Substitutions in a minibinder against a Galbibacter orientalis SRPBCC protein

A tyrosine on one of the target's helices, approached by several binder side chains at once, was the most distinctive residue of the site. The target was an SRPBCC domain-containing protein from Galbibacter orientalis, possibly a single domain of it, and the binder had 94 residues. All structures and binding effects described here, however plausible, were computed and not measured.

Target sequence: MESIEHINYIKAPKARVYKTLTSEEGLGQVWTKKLKVKPEVGFINEFDFDEGYITKFKIIELVENNKIVWECTASDKEWIGTKVSFELTEKNNTTTLRLKHYNWKKRTEFYGWCNYNWAMFLLRLKTYCEN

Starting binder: GKELYINQRVFKDNMKKGKLIFVAIITGDFELDEEKFDKLQDLKEELDSSDPVTLNLSENSVFVLIEIDSKDPEGLDKAIKLFEDNFEKIKEII

Backbone model:
């Protein structure tokens, strides 16, 4: 099993980063405008990237301001069964965000593409949270 | 000496109209320990205050992201120069 892993530093409190990652307003600014999101364990977040299907992530863990875990239940075949975790720590008004997209079966061309896309997601997240 | 590999691409920003993102990935046989993460965070703080450069870190990779105004005909050249100027600083840390 393979994983995409990123660490990003955001000059904002972890509560702001957590709120952005758990709300329609926040994810709607950094990922896609076409979404349905609620911060409840068991809720299935929906994201439409205009690719002919809806990407669905079940929320399997929430630790307020500290950790979020999603499991992909519908998307491209390679994403189904993968998980995305966000882990947040804070020091000196800077949040360290550890993103992990794990349980990939192998490192495909699509895996490599997603690695770039996660980097851009984190740029948008940082920009949004710091303004 | 250490061997480093650089892959770079330019993407259209699907969330911000009229923006491109230059993304460079520096990969090698290094591992980022706490000291190196701290030094890269200090470098990032310096860059955030003067240049529109963002660093994302992975265990064996450093991502350099630079937002470009698509209307600026020199935007890509400026982004490449910013990357090159900052690459030597990053190389000294990793």
């Amino acid at each position: 099993m393979e994983s995409i892993e990123h660490i990003n530093y955001i000059k904002a409190p972890k509560a702001r980063v957590y709120k952005t990652l758990t709300s329609e307003e926040g994810l709607g600014q950094v990922w896609t405008k076409k979404l349905k999101v609620k911060p409840e364990v068991g809720f299935i977040n929906e994201f439409d990237f205009d690719e002919g299907y809806i990407t669905k992530f079940k929320i399997i863990e929430l630790v307020e301001n500290n950790k979020i875990v999603w499991e992909c239940t519908a998307s491209d075949k390679e994403w189904i069964g993968t998980k995305v975790s966000f882990e947040l720590t804070e020091k000196n008004n800077t949040t360290t965000l550890r993103l992990k997209h794990y349980n990939w079966k192998k490192r495909t061309e699509f895996y490599g593409w997603c690695n770039y896309n996660w980097a851009m997601f984190l740029l948008r997240l940082k920009t949004y949270c710091e303004n | 000496g250490k061997e480093l590999y650089i892959n770079q691409r330019v993407f259209k920003d699907n969330m911000k109209k009229g923006k491109l993102i230059f993304v460079a990935i520096i990969t090698g046989d290094f591992e980022l320990d706490e000291e190196k993460f701290d030094k890269l965070q200090d470098l990032k703080e310096e860059l955030d205050s003067s240049d529109p450069v963002t660093l994302n870190l992975s265990e064996n990779s450093v991502f350099v992201l630079i937002e470009i105004d698509s209307k600026d005909p020199e935007g890509l050249d400026k982004a490449i120069k910013l990357f090159e100027d900052n690459f030597e600083k990053i190389k000294e840390i990793i």

Binder Arg9, Phe11, Val23 and Ile25 lay against that tyrosine, Tyr116, while Ile21, Phe63 and Leu65 covered the target's neighbouring helical surface. The binder's third strand ran beside target residues Glu5 to Asn8, and its first helix faced Ile7, Tyr9, Lys11 and Lys126. Each candidate was made from, and compared with, the best design so far, termed the incumbent. All substitutions were in the binder.

The M15V candidate was predicted to bind about as well as the starting design. In a binder loop, Met15 had touched target Gln29 through Lys33 and Arg124. The shorter valine reached only Val30, Trp31 and Arg124, suggesting that the other contacts contributed little. Methionine was retained.

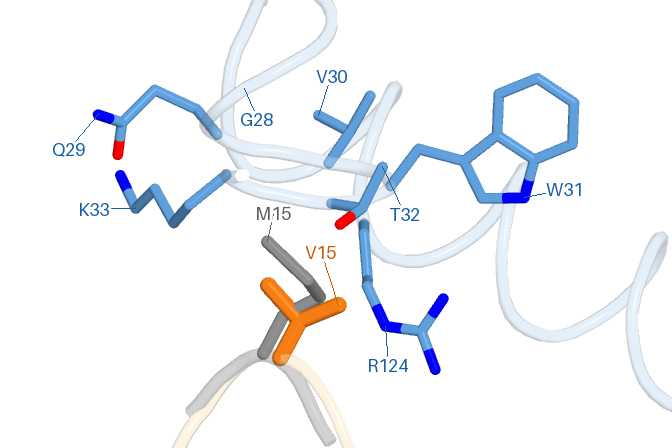
M15V beside target Gly28 to Lys33 and Arg124, with the old side chain gray, the new one orange and target residues blue. Here and below, any dashes link polar atoms that lie close in one sampled model; the discussion ignores those that don't recur across predictions.

Q8V, F11V and F37W together seemed to hurt predicted binding badly, and no reliable complex emerged. Gln8 had only grazed target Tyr116, whereas Phe11, on the same strand, had covered Trp113, Tyr116 and Met120. Helical Phe37 had rested on target Ile7. Losing the ring at position 11 was a plausible but unisolated cause.

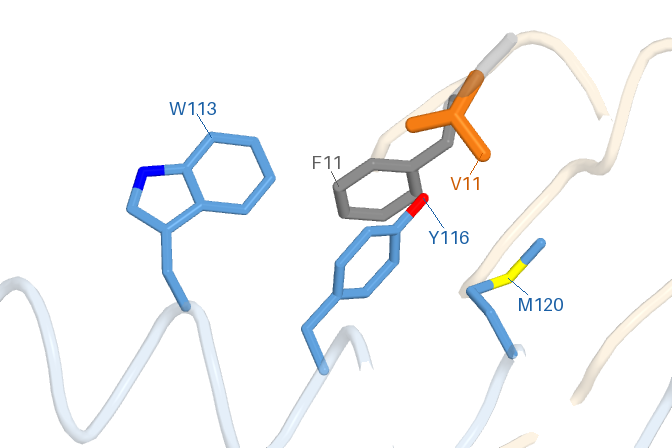
F11V with target Trp113, Tyr116 and Met120.

M15L, Q41E and L57M greatly impaired modelled binding. Leu15 no longer reached target Gln29 or Lys33, Glu41 traded packing on Tyr9 for a salt bridge to Lys126, and Met57 preserved the backbone hydrogen bond to Ile7. Elsewhere, binder Val23, Lys44 and Asp48 lost contact with target Met120, Tyr9 and Lys126, respectively. The new salt bridge may merely have displaced the old one.

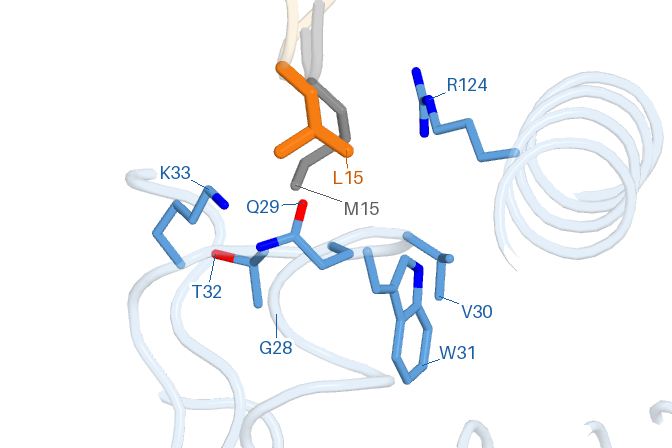
M15L with target Gly28 to Lys33 and Arg124.

F63M was expected to make binding much weaker, with no dependable placement of the binder. From the fourth strand, Phe63 had packed against target His6, Asn115 and Ala119. Methionine is also hydrophobic, so the ring's shape and rigidity probably mattered.

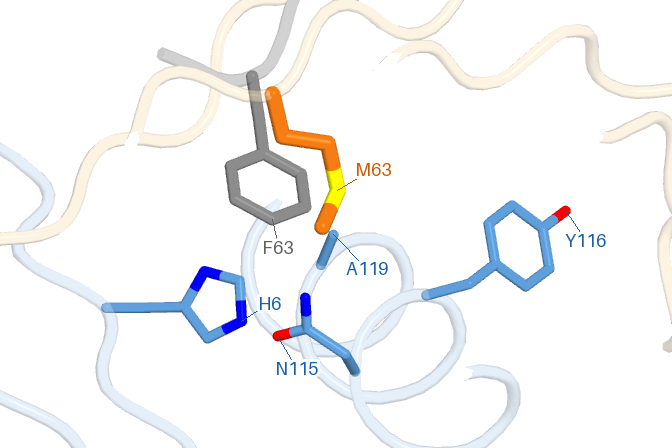
F63M with target His6, Asn115, Tyr116 and Ala119.

Incorporating R9N, E45L and N56Q sharply reduced predicted affinity and left the binding mode unresolved. Arg9 had lain on target Trp113 and Tyr116, Glu45 had paired with Lys11, and Asn56 had hydrogen-bonded to Asn8 and the Ala119 backbone. Any of these interactions could have been disrupted.

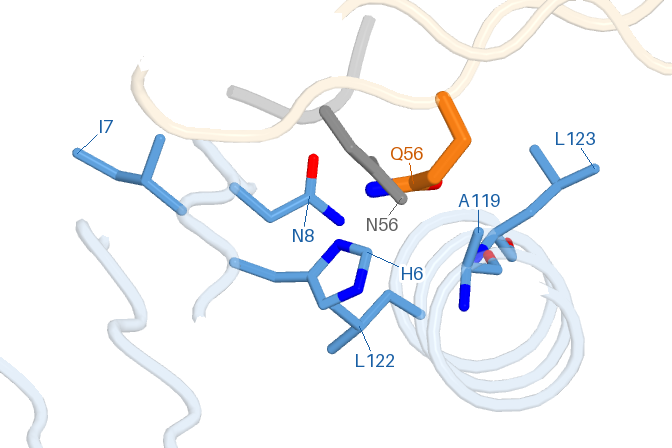
N56Q with target His6 to Asn8, Ala119, Leu122 and Leu123.

The S58A candidate was judged far worse in predicted binding and yielded no credible complex. Ser58, on the third strand, had hydrogen-bonded to the backbone of target Glu5. Alanine lacks the hydroxyl, which may have suited this polar edge of the interface.

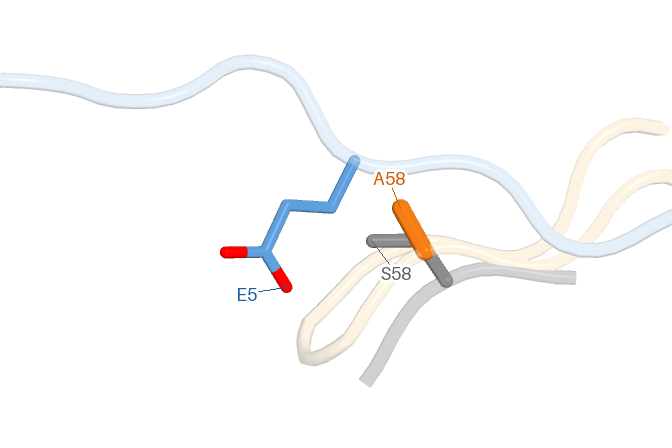
S58A with target Glu5.

F37L, Q41R and N56S together appeared to help modelled binding. On the helix, Leu37 kept the contact with target Ile7 and Arg41 that with Tyr9. Ser56 hydrogen-bonded to target His6 in place of Asn8 and Ala119. A smaller polar residue may have fitted better between the chains, although no substitution could be credited alone. All three passed into the new incumbent.

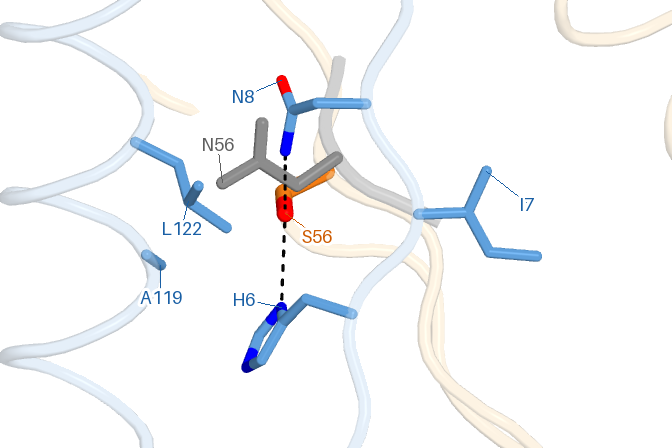
N56S with target His6 to Asn8, Ala119 and Leu122.

N7W, D48Y and F63A severely impaired computed binding, and the binder found no convincing position. Asn7 had only brushed target Tyr116, while Asp48 had formed a salt bridge with Lys126 near the like-charged Glu130. Removing both that charge and the Phe63 ring could explain the result, consistent with F63M.

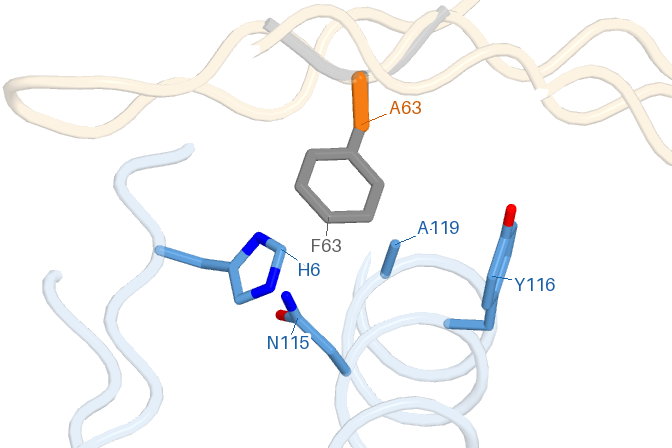
F63A, laid onto the earlier design's pose, with target His6, Asn115, Tyr116 and Ala119.

Adding K16E, L57R and L65E was predicted to weaken binding greatly, leaving no trustworthy complex. Lys16 had had only marginal contact with target Thr127. Leu57 had bonded through its backbone to Ile7 and packed on Tyr9, and Leu65 had covered Ala119, Met120 and Leu123. Charging these two nonpolar positions was probably costly.

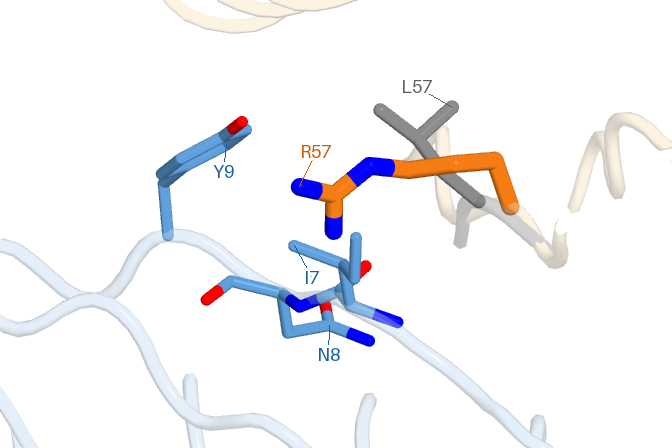
L57R, laid onto the earlier design's pose, with target Ile7, Asn8 and Tyr9.

M15K with D48A lowered predicted affinity markedly, and the complex could not be modelled reliably. Lysine would have brought positive charge near target Lys33 and Arg124, while alanine could not pair with Lys126. The two effects were inseparable.

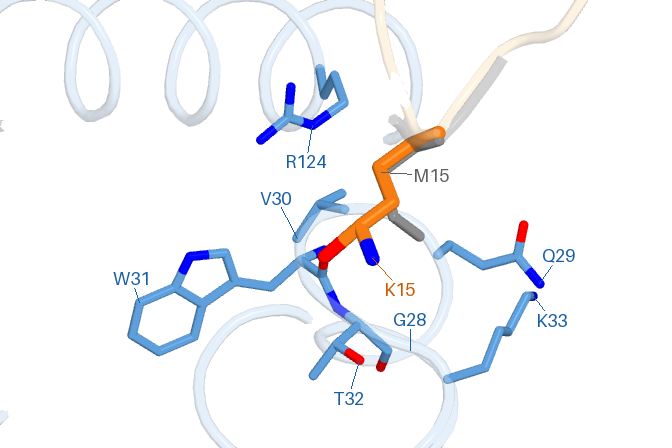
M15K with target Gly28 to Lys33 and Arg124.

The candidate combining M15K and S56N was rated far worse in predicted binding, again without a settled pose. It replaced the serine that had bonded to target His6. Because the starting design had accommodated Asn56, suspicion fell mainly on Lys15, though it was not tested alone.

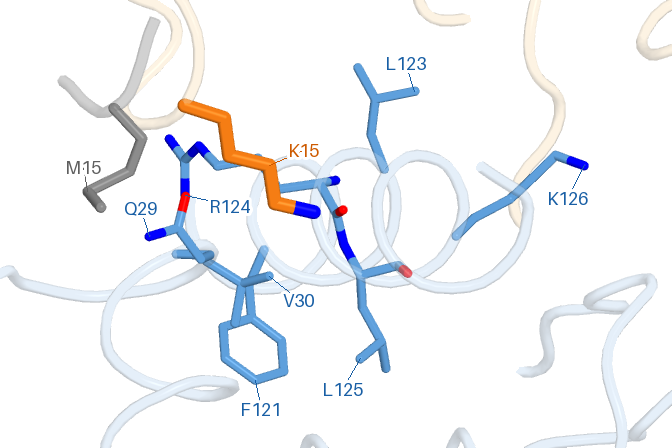
M15K, laid onto the earlier design's pose, with nearby target residues including Gln29, Val30 and Arg124.

E3K seemed to help predicted binding and was carried forward. Neither residue at this loop position touched the target consistently. Elsewhere, binder Asp48 gained a salt bridge to target Lys11, and Ser58 lost its bond to the Glu5 backbone. The contacts did not clearly explain the gain, but implied that losing this bond could not fully account for S58A.

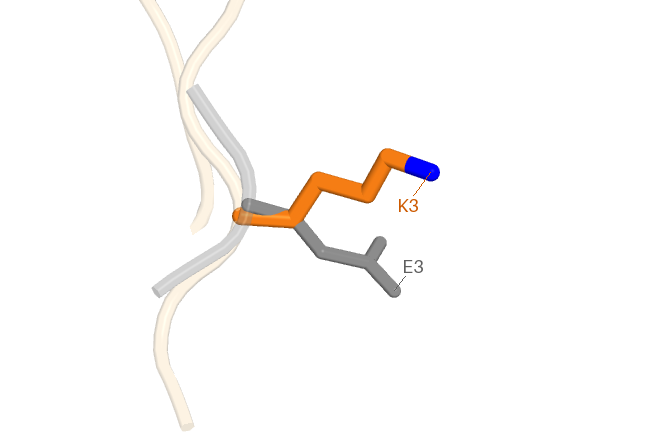
E3K, with no target residue close enough to be drawn.

M15D and F63W greatly impaired modelled binding, and no reliable arrangement was found. Aspartate put a charge where methionine had packed against target Val30 and Trp31. Tryptophan, although aromatic, may have been too large for the space beside target His6 and Ala119.

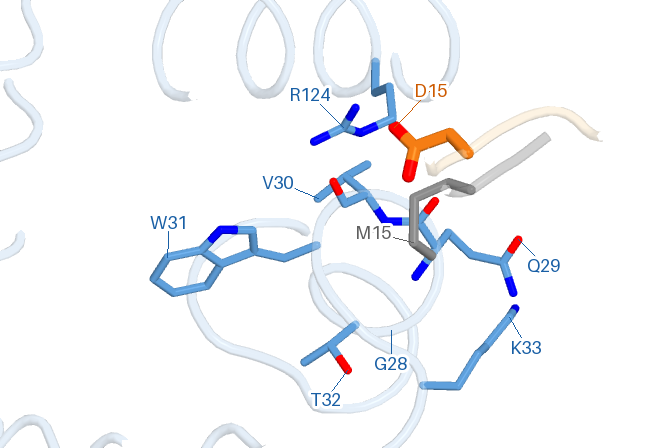
M15D, laid onto the earlier design's pose, with target Gly28 to Lys33 and Arg124.

I25H was expected to make binding tighter and joined the incumbent. On the second strand, both isoleucine and histidine packed against target Tyr116. A flat, polar ring may have complemented the tyrosine better, but the unchanged contact did not establish why.

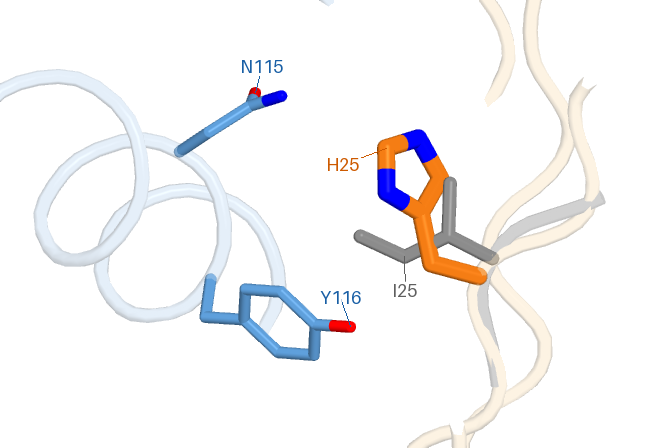
I25H with target Asn115 and Tyr116.

Incorporating F63D cut predicted affinity steeply, with no credible docking. In the incumbent, Phe63 had contacted target His6, Asn115, Tyr116 and Ala119. A short, charged side chain would presumably leave that space unfilled and be costly to bury.

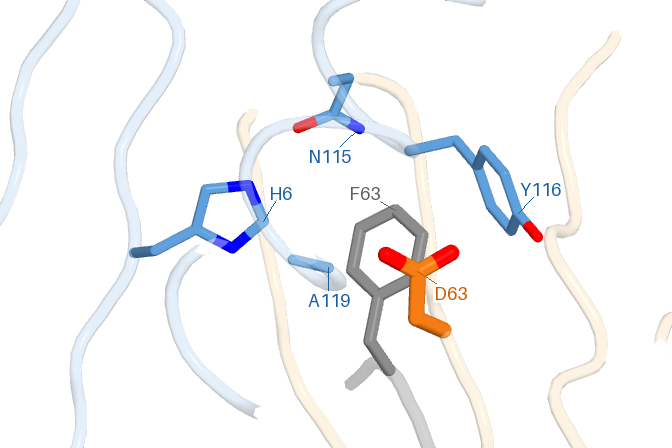
F63D with target His6, Asn115, Tyr116 and Ala119.

The candidate carrying K44E and D48E was judged better in predicted binding and became the incumbent. In the preceding model, neither helical residue had held a persistent target contact. Glu48 now formed salt bridges with target Lys11 and Lys126, despite nearby Glu130, while Glu44 lightly touched Tyr9 and Lys126. Longer reach at 48 and charge reversal at 44 both plausibly suited these lysines.

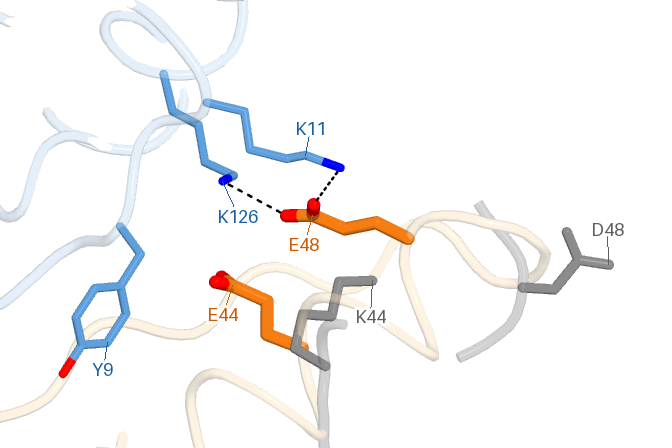
D48E and K44E, with the old binder laid onto the new pose, beside target Tyr9, Lys11 and Lys126.

E44R with L57I appeared to hurt computed binding badly. Arg44 packed on target Tyr9 and bonded to its backbone, but brought positive charge near Lys126. Ile57 kept the backbone bond to Ile7. Binder Ser58 gained contacts with target Glu5, His6 and Asn115, whereas Arg9 and Phe11 lost Trp113, and Ser56 lost a bond to Asn8. Repulsion or a shifted fit may have outweighed the additions.

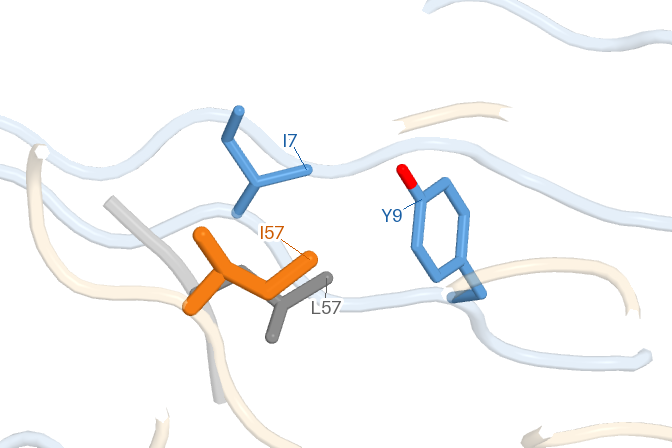
L57I with target Ile7 and Tyr9.

The best design overall carried E3K, I25H, F37L, Q41R, K44E, D48E and N56S. It was predicted to bind far better than the start, through a confidently modelled interface that also included a salt bridge from binder Glu34 to target Arg98.

Final binder: GKKLYINQRVFKDNMKKGKLIFVAHITGDFELDEEKLDKLRDLEEELESSDPVTLSLSENSVFVLIEIDSKDPEGLDKAIKLFEDNFEKIKEII

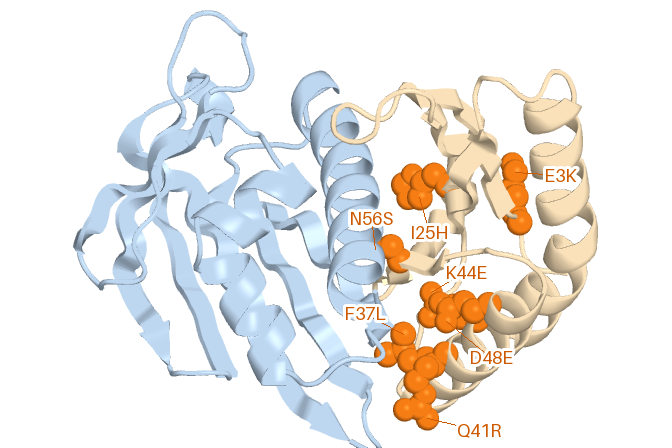
The final complex, with the target pale blue, the binder pale orange and side chains differing from the start as orange spheres.

The predictions favored a binder that covered target Trp113, Tyr116, Ala119, Met120 and Leu123 with Arg9, Phe11, His25 and aliphatic residues at 21, 23 and 65. Phenylalanine at 63 had the clearest support, since both single replacements fared far worse. Along the target's strand, they favored backbone pairing from binder Leu57, serines at 56 and 58, and packing by Leu37 and Arg41. Glutamates at binder 44 and 48 suited the region around target Lys11 and Lys126, while methionine or valine served at 15, near Val30 and Trp31. Alanine at 58 was disfavored. Charge at 15, 57 or 65, a small residue at 11 and arginine at 44 also looked best avoided, although that evidence came only from combined substitutions.